Nanobody Design Against a Reelin Domain-Containing Protein

The surface at issue is a patch of beta strands and neighbouring loops on a reelin domain-containing protein from Delphacidae, the planthoppers. It mixes hydrophobic side chains with polar and charged ones, and the sequence shown may be just one domain of the protein.

Target: MAVKFVLFGSLLCLSIVQRVHSFATGAPTGACQDLVPQHGVDGQKSASPYVIQPALTKIKPGGKTEIVIFAPKRQSFKGFIVQARVGEIPYGTFEPSSQYSLLDCSNGKRNTATHKNADEKQNVTLVWTAPAKLRESVKFTATVAKNGGEFWIAQKSVPVQIQ

Starting nanobody: QVQLQESGGGLVQAGGSLRLSCAASGSTSGILNMGWYRQAPGKEREFVAAIHRDGVPQYADSVKGRFTISRDNAKNTVYLQMNSLKPEDTAVYYCAVYKLGGTFKEYWGQGTQVTVSS

A model of the two together, with the target as the first chain:
């Protein structure tokens, strides 16, 4: 989905019908590097109320783990984008699910998961598979959005050892 | 479902120590993460520390180096050793337990008061 915003002052400069950055159907591929869903809107500076929790903290290469994104005390969120990273580089693949959509980031395949709709979510469970030859620790790194104007950028999980 | 019983709170002078305990009972299989949050009067509840069943801990920046979290999986009990306590650590401390198994669930204790006098 795309929506164009036209302001009085900006009507002279452009027409925008498409909200390329629409959080209703998932984060755009432009968010692959910095995990920022909408540039020009600052992320929140406060501590994130959201948690990214892997089910396992040690798996073998090619192994799998579930990951839960949630907020304590039944808070909700409308959007997210998540990767398993070593440093700034995403690795591994997420399994398809009805709960989220997949993106191909940084020349990888299905290494990024994002929300499928803008419905209020209490939690999302994802399944991630480590690369067959990676022997590093990854941290699941996610931006979680309460709404389009309130999001916490690139929050990290505890590390998961691939060994 | 899961019942949580906290203990170990109380009054202590600044610089002192306390050890909190939280025992989980009931349907405890599938417990993944156990930890502590705290809430001072007039403030939002904030994360303190958590520990994964594999023993990997996580701490809020404000307590790192002073608090140590541990767990005994056989007893389904989490401990928070609080050293070098400061007046700003005064709060109600809540045990939190998270389960994963198809459906994610969270459980909360009743809370235990920690008061640090100057």
């Amino acid at each position: 989905m795309a929506v164009k915003f036209v302001l009085f002052g900006s009507l002279l400069c452009l027409s925008i019908v498409q909200r390329v950055h629409s959080f209703a159907t998932g984060a755009p591929t432009g968010a692959c590097q910095d995990l920022v869903p909408q540039h020009g809107v600052d992320g929140q500076k406060s501590a994130s109320p959201y948690v990214i929790q892997p089910a396992l903290t040690k798996i073998k290469p090619g192994g799998k783990t579930e990951i839960v994104i949630f907020a304590p005390k039944r808070q909700s969120f409308k959007g997210f984008i998540v990767q398993a990273r070593v440093g700034e580089i995403p690795y591994g693949t997420f399994e398809p699910s009805s709960q989220y959509s997949l993106l191909d980031c940084s020349n990888g395949k299905r290494n990024t998961a994002t929300h499928k709709n803008a419905d209020e979510k209490q939690n999302v469970t994802l399944v991630w598979t480590a690369p067959a030859k990676l022997r590093e620790s990854v941290k699941f790194t996610a931006t979680v959005a309460k709404n389009g104007g309130e999001f916490w950028i690139a929050q990290k999980s505890v590390p998961v050892q691939i060994q | 479902q899961v019942q949580l019983q906290e203990s170990g709170g109380g009054l202590v002078q600044a610089g002192g120590s306390l050890r909190l305990s939280c025992a989980a009972s009931g349907s405890t299989s599938g417990i993944l993460n156990m930890g502590w949050y705290r809430q001072a009067p007039g403030k939002e509840r904030e994360f303190v520390a958590a520990i994964h069943r594999d023993g990997v801990p996580q701490y809020a920046d404000s307590v790192k180096g002073r608090f140590t979290i541990s767990r005994d999986n056989a007893k389904n009990t989490v401990y928070l050793q609080m050293n070098s306590l400061k007046p700003e650590d005064t709060a109600v401390y809540y045990c939190a337990v998270y389960k994963l198994g198809g459906t994610f669930k969270e459980y909360w204790g009743q809370g235990t008061q920690v008061t640090v006098s100057s």

All structures and binding effects here are model predictions, and experiments might show something different. Numbering runs sequentially along each chain, without an antibody scheme. Every swap is in the binder, and each candidate is built on the best design so far, the current lead. That is initially the starting nanobody, which the model cannot place reliably on the target.

1. With V56E in CDR2 and F104L in CDR3, the predicted association with the target seems to deteriorate. One swap adds a negative charge and the other removes an aromatic ring. Neither design has a dependable placement, so contacts cannot explain the decline.

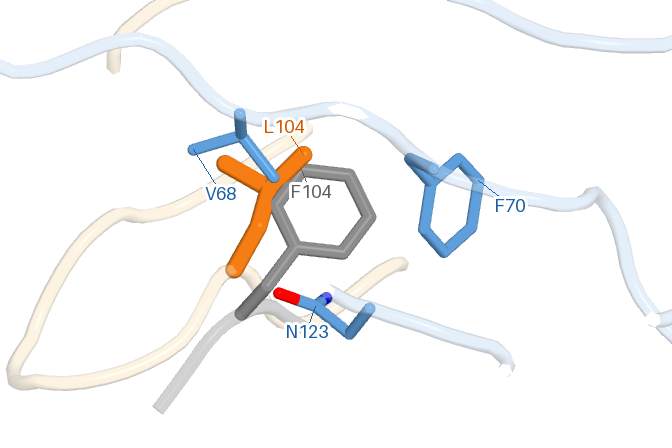
F104L beside target Val68, Phe70 and Asn123, with the old side chain gray, the new one orange and target residues blue. Dashes in these pictures mark polar contacts in a single prediction; the description keeps to bonds found in a majority of the models.

2. It is through F104H alone that the binder is modified, and its predicted affinity falls. Histidine offers a smaller, more polar ring, but its partners are as uncertain as those of phenylalanine. The starting design remains the lead.

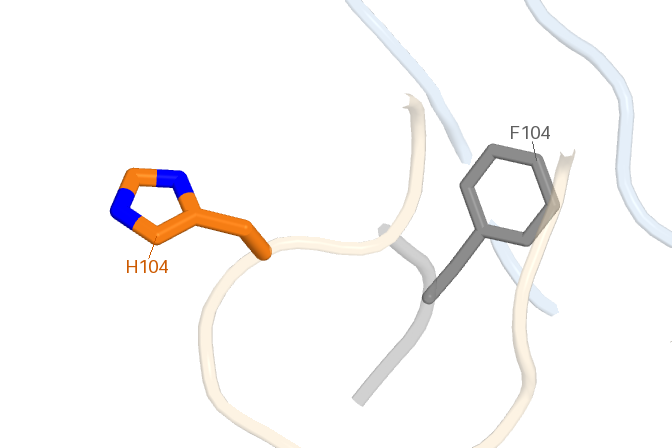
F104H, with the old binder laid onto the new pose and no target residue near enough to draw.

3. Swapped into the current lead, N33D, D54L and L100F are predicted to impair binding. CDR1 gains a charge, CDR2 loses one and CDR3 takes on a ring. With the binder's position still unresolved, no structural reason can be given.

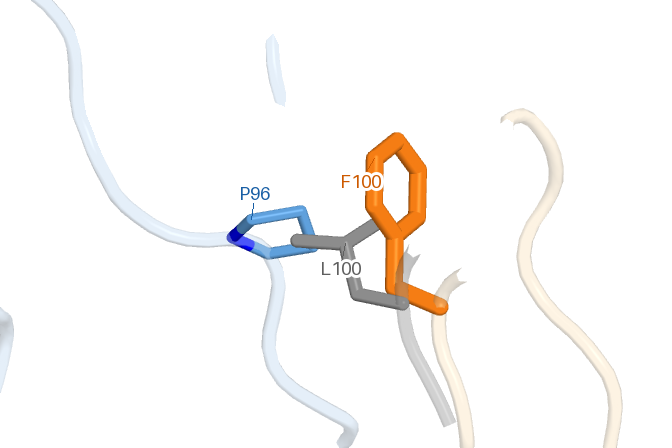
L100F near target Pro96, with the old binder laid onto the new pose.

4. In terms of predicted binding, R53K with Y98F is a large improvement over the current lead. The binder now settles into a definite position. Its Phe98, in CDR3, rests against target Phe70, while its Lys53, in CDR2, only grazes target Ala55 and Leu56. Removing the tyrosine hydroxyl may suit a hydrophobic meeting of rings, though the swaps are not tested separately. Both are carried forward.

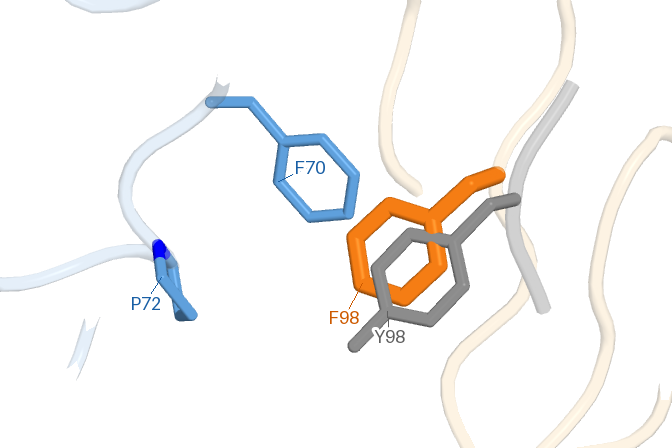
Y98F beside target Phe70 and Pro72.

5. Against the target, the H52V and L100R variant is predicted to perform far worse than the current lead. Binder His52 had hydrogen-bonded to the backbone of target Pro54 and Ala55 and touched Leu56 and Thr57, while binder Leu100 lay against target Glu66 and Val68. Valine's side chain cannot make such bonds, and arginine brings charge to a partly hydrophobic spot. Either could explain why the placement becomes uncertain again.

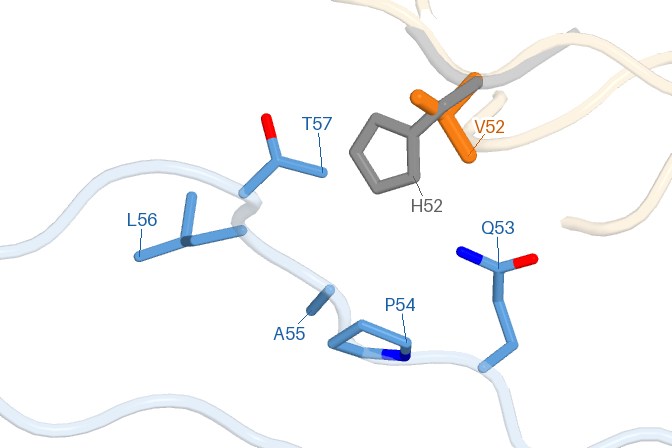
H52V near target Pro54, Ala55, Leu56 and Thr57, with the variant laid onto the earlier pose.

6. With L32N, Q58M and L100G, the modelled association seems to deteriorate sharply. In the lead, binder Leu32 meets target Gln53 and Ala55, binder Gln58 meets Val158, and binder Leu100 meets Glu66 and Val68. The candidate has no reliable placement. Giving up both leucines plausibly removes useful hydrophobic surface, but methionine may share the blame.

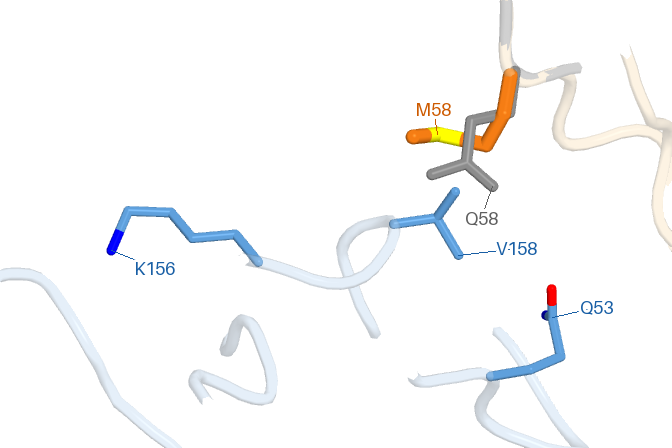
Q58M near target Gln53, Lys156 and Val158, with the variant laid onto the earlier pose.

7. It is through N33F in CDR1 that the binder is modified, and its predicted affinity rises. Binder Asn33 hydrogen-bonded to target Gln53, whereas the new ring lies against both Gln53 and Phe70, perhaps extending the hydrophobic patch. Binder Gln58 takes up a bond to Gln53, and binder Lys53 replaces His52 in bonding to the target's Ala55 backbone. Although binder Leu32 loses Gln53 and Leu100 loses Val68, this becomes the lead.

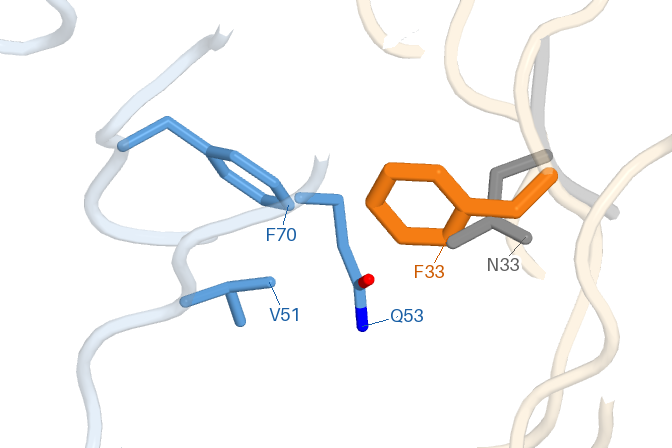
N33F beside target Val51, Gln53 and Phe70.

8. Swapped into the current lead, D54N and F104M are predicted to impair binding severely. Binder Asp54 had bonded to both the backbone and side chain of target Thr57, and binder Phe104 had covered target Val68, Phe70 and Asn123. The candidate cannot be placed with confidence. Neutral asparagine may be a weaker hydrogen-bond acceptor than aspartate, though the loss of the ring could also matter.

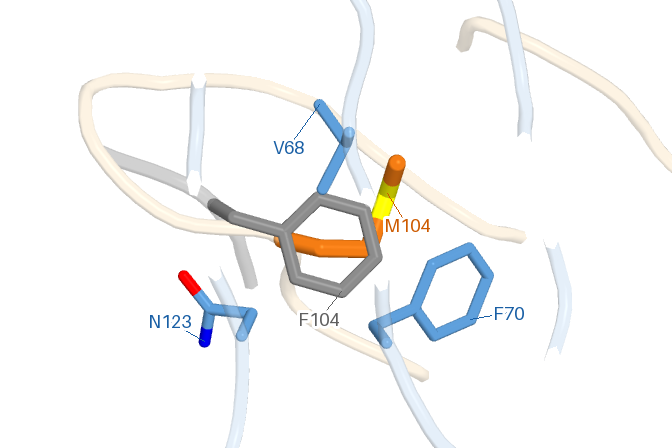
F104M beside target Val68, Phe70 and Asn123.

9. In terms of predicted binding, Q58Y in CDR2 is a step backward. Glutamine bonded to target Gln53 and touched Val158, while tyrosine leans on Val51 and the whole binder shifts. Framework Tyr37 and Phe47 gain contacts with target Pro72, but binder His52 loses its bond to the Pro54 backbone and Leu32 leaves Ala55. The bulky ring seems to trade the established fit for a poorer one.

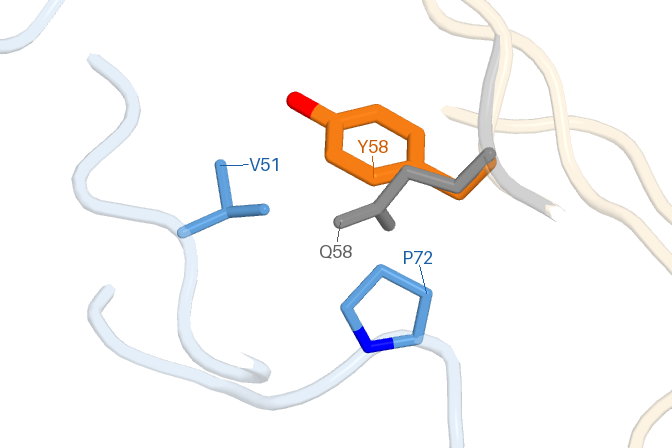
Q58Y near target Val51 and Pro72, with the old binder laid onto the new pose.

10. Against the target, the V56M and F104Y variant is predicted to perform worse than the current lead. Binder Met56 keeps valine's contacts with target Thr57 and Val158 and reaches Pro159, while Tyr104 keeps phenylalanine's partners. Binder His52 gains Val158, but binder Glu106 loses a bond to the target's Lys73 backbone. These mixed changes do not clearly explain the decline.

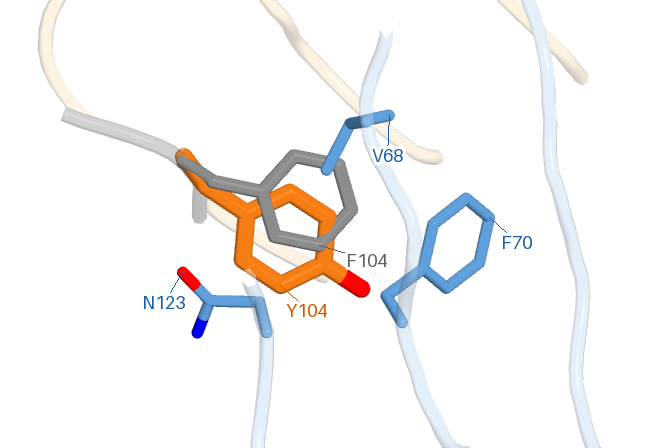
F104Y beside target Val68, Phe70 and Asn123.

11. With L32I, D54E and L100K, the predicted association seems to deteriorate greatly. Binder Ile32 still touches target Ala55, and Lys100 forms a salt bridge with target Glu66. Binder Glu54 retains the bonds to Thr57 but loses aspartate's snug contact with it, and the bonds from binder Lys53 and Gln58 disappear. The longer acid may disturb CDR2, or lysine may poorly replace a hydrophobic side chain. A new salt bridge does not guarantee a gain.

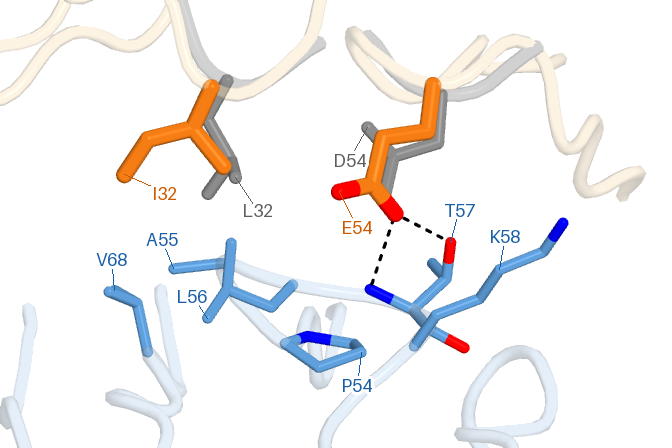
D54E and L32I near target Pro54, Ala55, Leu56 and Thr57.

12. It is through F98E and L100Y, both in CDR3, that the binder is modified, and its predicted affinity falls steeply. Binder Phe98 had rested on target Phe70 and Leu100 on Glu66, and now no dependable placement remains. Burying a carboxylate against an aromatic ring is probably costly, and tyrosine may be too bulky for leucine's site.

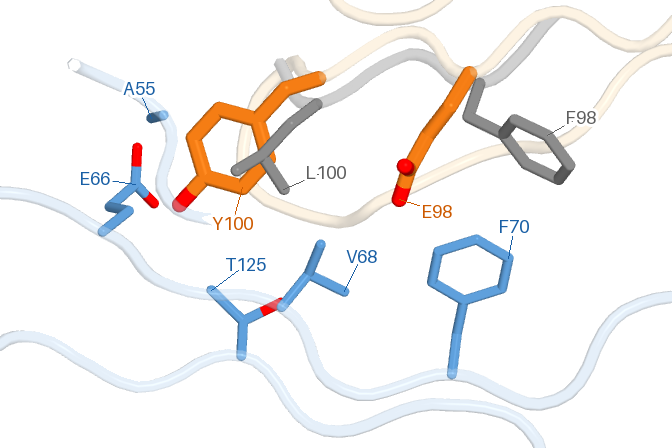
F98E and L100Y near target Glu66, Val68 and Phe70, with the variant laid onto the earlier pose.

13. Swapped into the current lead, L100T and F104Y are predicted to impair binding heavily. Binder Tyr104 again preserves the contacts with target Val68, Phe70 and Asn123, but the shorter Thr100 hardly reaches Glu66. This suggests that position 100 needs leucine's reach, although Tyr104 also appears in the unfavourable candidate 10.

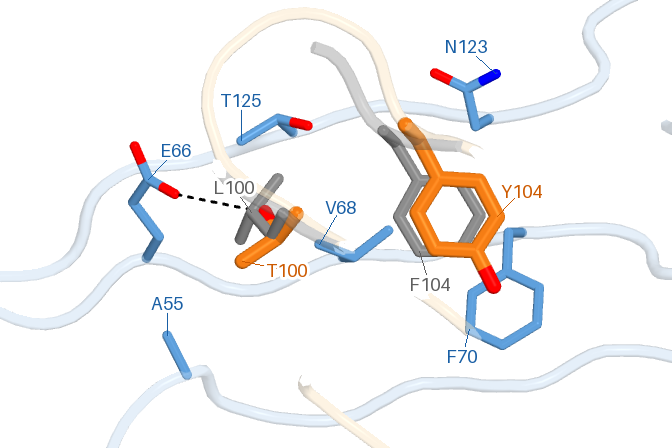
F104Y and L100T near target Glu66, Val68, Phe70 and Asn123.

14. In terms of predicted binding, D54T with V56R is a long step backward. Binder Asp54 and Val56 both met target Thr57, with valine also touching Val158, and the candidate's position is now uncertain. Threonine probably cannot reproduce the carboxylate's bonds, while arginine puts a long, charged chain beside a hydrophobic target residue.

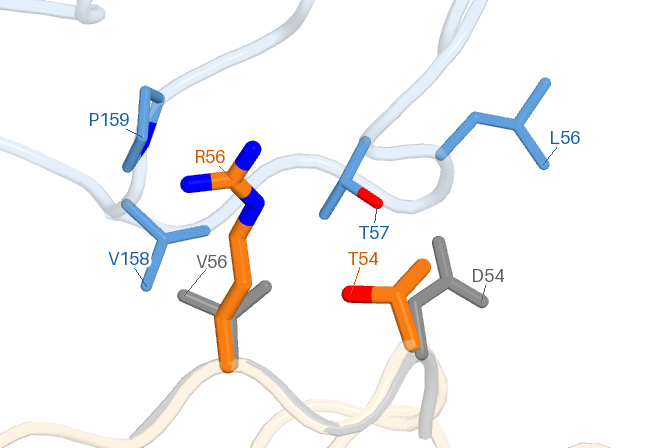
D54T and V56R near target Thr57, Val158 and Pro159, with the variant laid onto the earlier pose.

15. Against the target, the V56I and G101N variant is predicted to perform better than the current lead. Binder Ile56 keeps target Thr57 and Val158 as partners, and its extra carbon may fill the space more closely. Position 101 in CDR3 makes no lasting contact before or after, though asparagine could affect the loop's shape. The contacts do not settle the credit, and both swaps are kept.

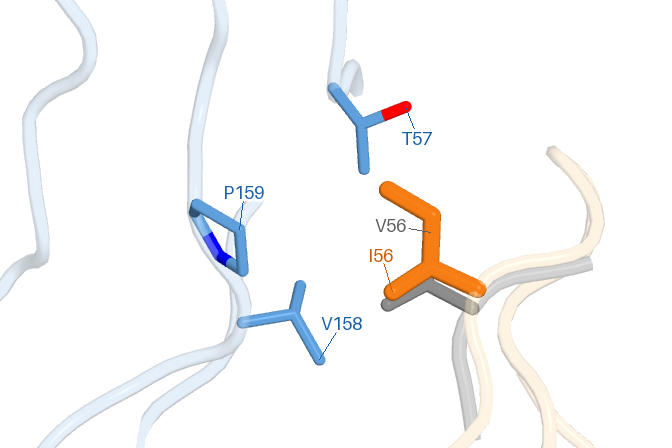
V56I beside target Thr57, Val158 and Pro159.

16. With F33N and K53R, which restore starting residues, the modelled association seems to deteriorate markedly. Binder Asn33 bonds to target Gln53 but gives up Phe70, and binder Gln58 loses its own bond to Gln53. Binder Arg53 bonds to the Ala55 backbone just as lysine did. The result agrees with candidate 7 in favouring phenylalanine over asparagine, though arginine may contribute.

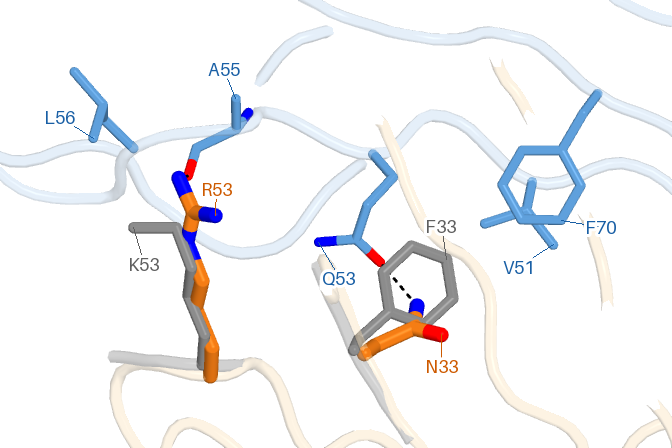
F33N and K53R near target Gln53, Ala55, Leu56 and Phe70.

17. It is through H52T in CDR2 that the binder is modified, and its predicted affinity drops sharply. Threonine still touches target Thr57 but lacks histidine's bond to the Pro54 backbone. Its neighbours suffer too: binder Lys53 loses its bond to Ala55, Asp54 its close fit to Thr57, and Ile56 its contact with Val158. This isolated swap suggests that His52 seats the whole loop.

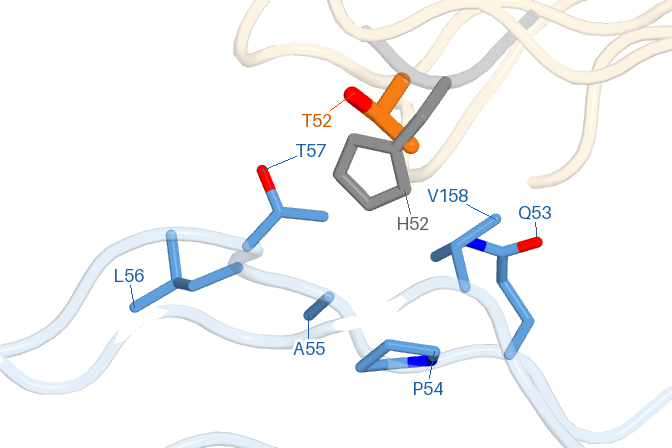
H52T beside target Pro54, Ala55, Thr57 and Val158.

18. Swapped into the current lead, L32I, F33A and F104D are predicted to boost binding. Binder Ala33 keeps target Gln53 but leaves Phe70, while Ile32 now reaches both of them as well as Ala55. Binder Asp104 makes no lasting contact, abandoning target Val68, Phe70 and Asn123, and Glu106 loses Pro72 and Lys73. Meanwhile, framework Tyr37 bonds to the target's Pro49 backbone, Glu44 meets Gln75, and the Arg45 backbone bonds to Gln75. Removing the rings may let isoleucine and the framework settle closer, but no swap is isolated. All are kept.

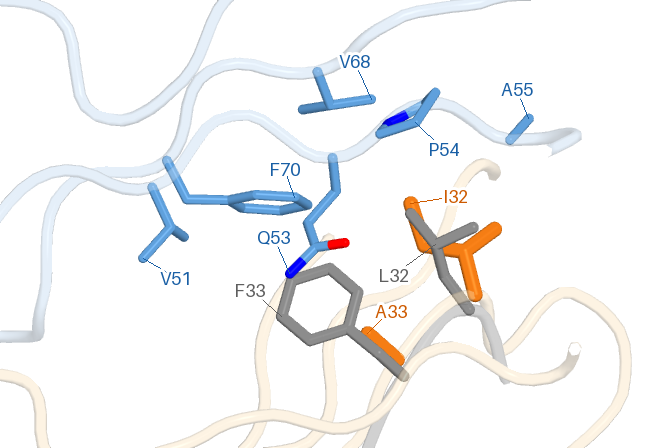
L32I and F33A near target Gln53, Ala55 and Phe70.

Candidate 18 is the overall best, with a confidently modelled interface and far better predicted binding than the start. It carries L32I, N33A, R53K, V56I, Y98F, G101N and F104D.

Final nanobody: QVQLQESGGGLVQAGGSLRLSCAASGSTSGIIAMGWYRQAPGKEREFVAAIHKDGIPQYADSVKGRFTISRDNAKNTVYLQMNSLKPEDTAVYYCAVFKLNGTDKEYWGQGTQVTVSS

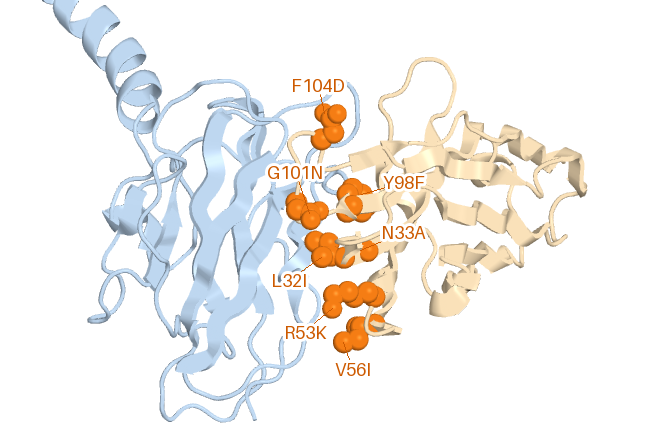
The final complex, with the target pale blue, the binder pale orange and side chains that differ from the start as orange spheres.

On this target, the predictions favour hydrophobic cover for the strand residues Val51, Ala55 and Phe70, supplied by binder Phe98, Ile32 and Leu100. With isoleucine at binder position 32, alanine suffices at 33 and position 104 needs no ring, at least in combination.

Along the target's Pro54 to Thr57 stretch, they favour well-placed hydrogen bonds from binder His52 and the short acid Asp54. Beside these, they favour a branched hydrophobic residue at 56 against target Val158, and glutamine at 58, which ends up bonded to the target's Lys156 backbone. Binder Tyr37, Glu44, Arg45, Phe47 and Trp108 extend the interface over target Pro49, Val51 and the Pro72 to Gln75 loop, while binder Lys105 and Glu106 meet Asn123 and Gln122. None of these supporting positions is varied.

The clearest things to avoid in the binder are shrinking His52, putting tyrosine at 58, and choosing asparagine over phenylalanine at 33. The predictions also disfavour replacing Asp54 or Leu100 and adding charge at 56 or 98, though that evidence comes only from combined swaps.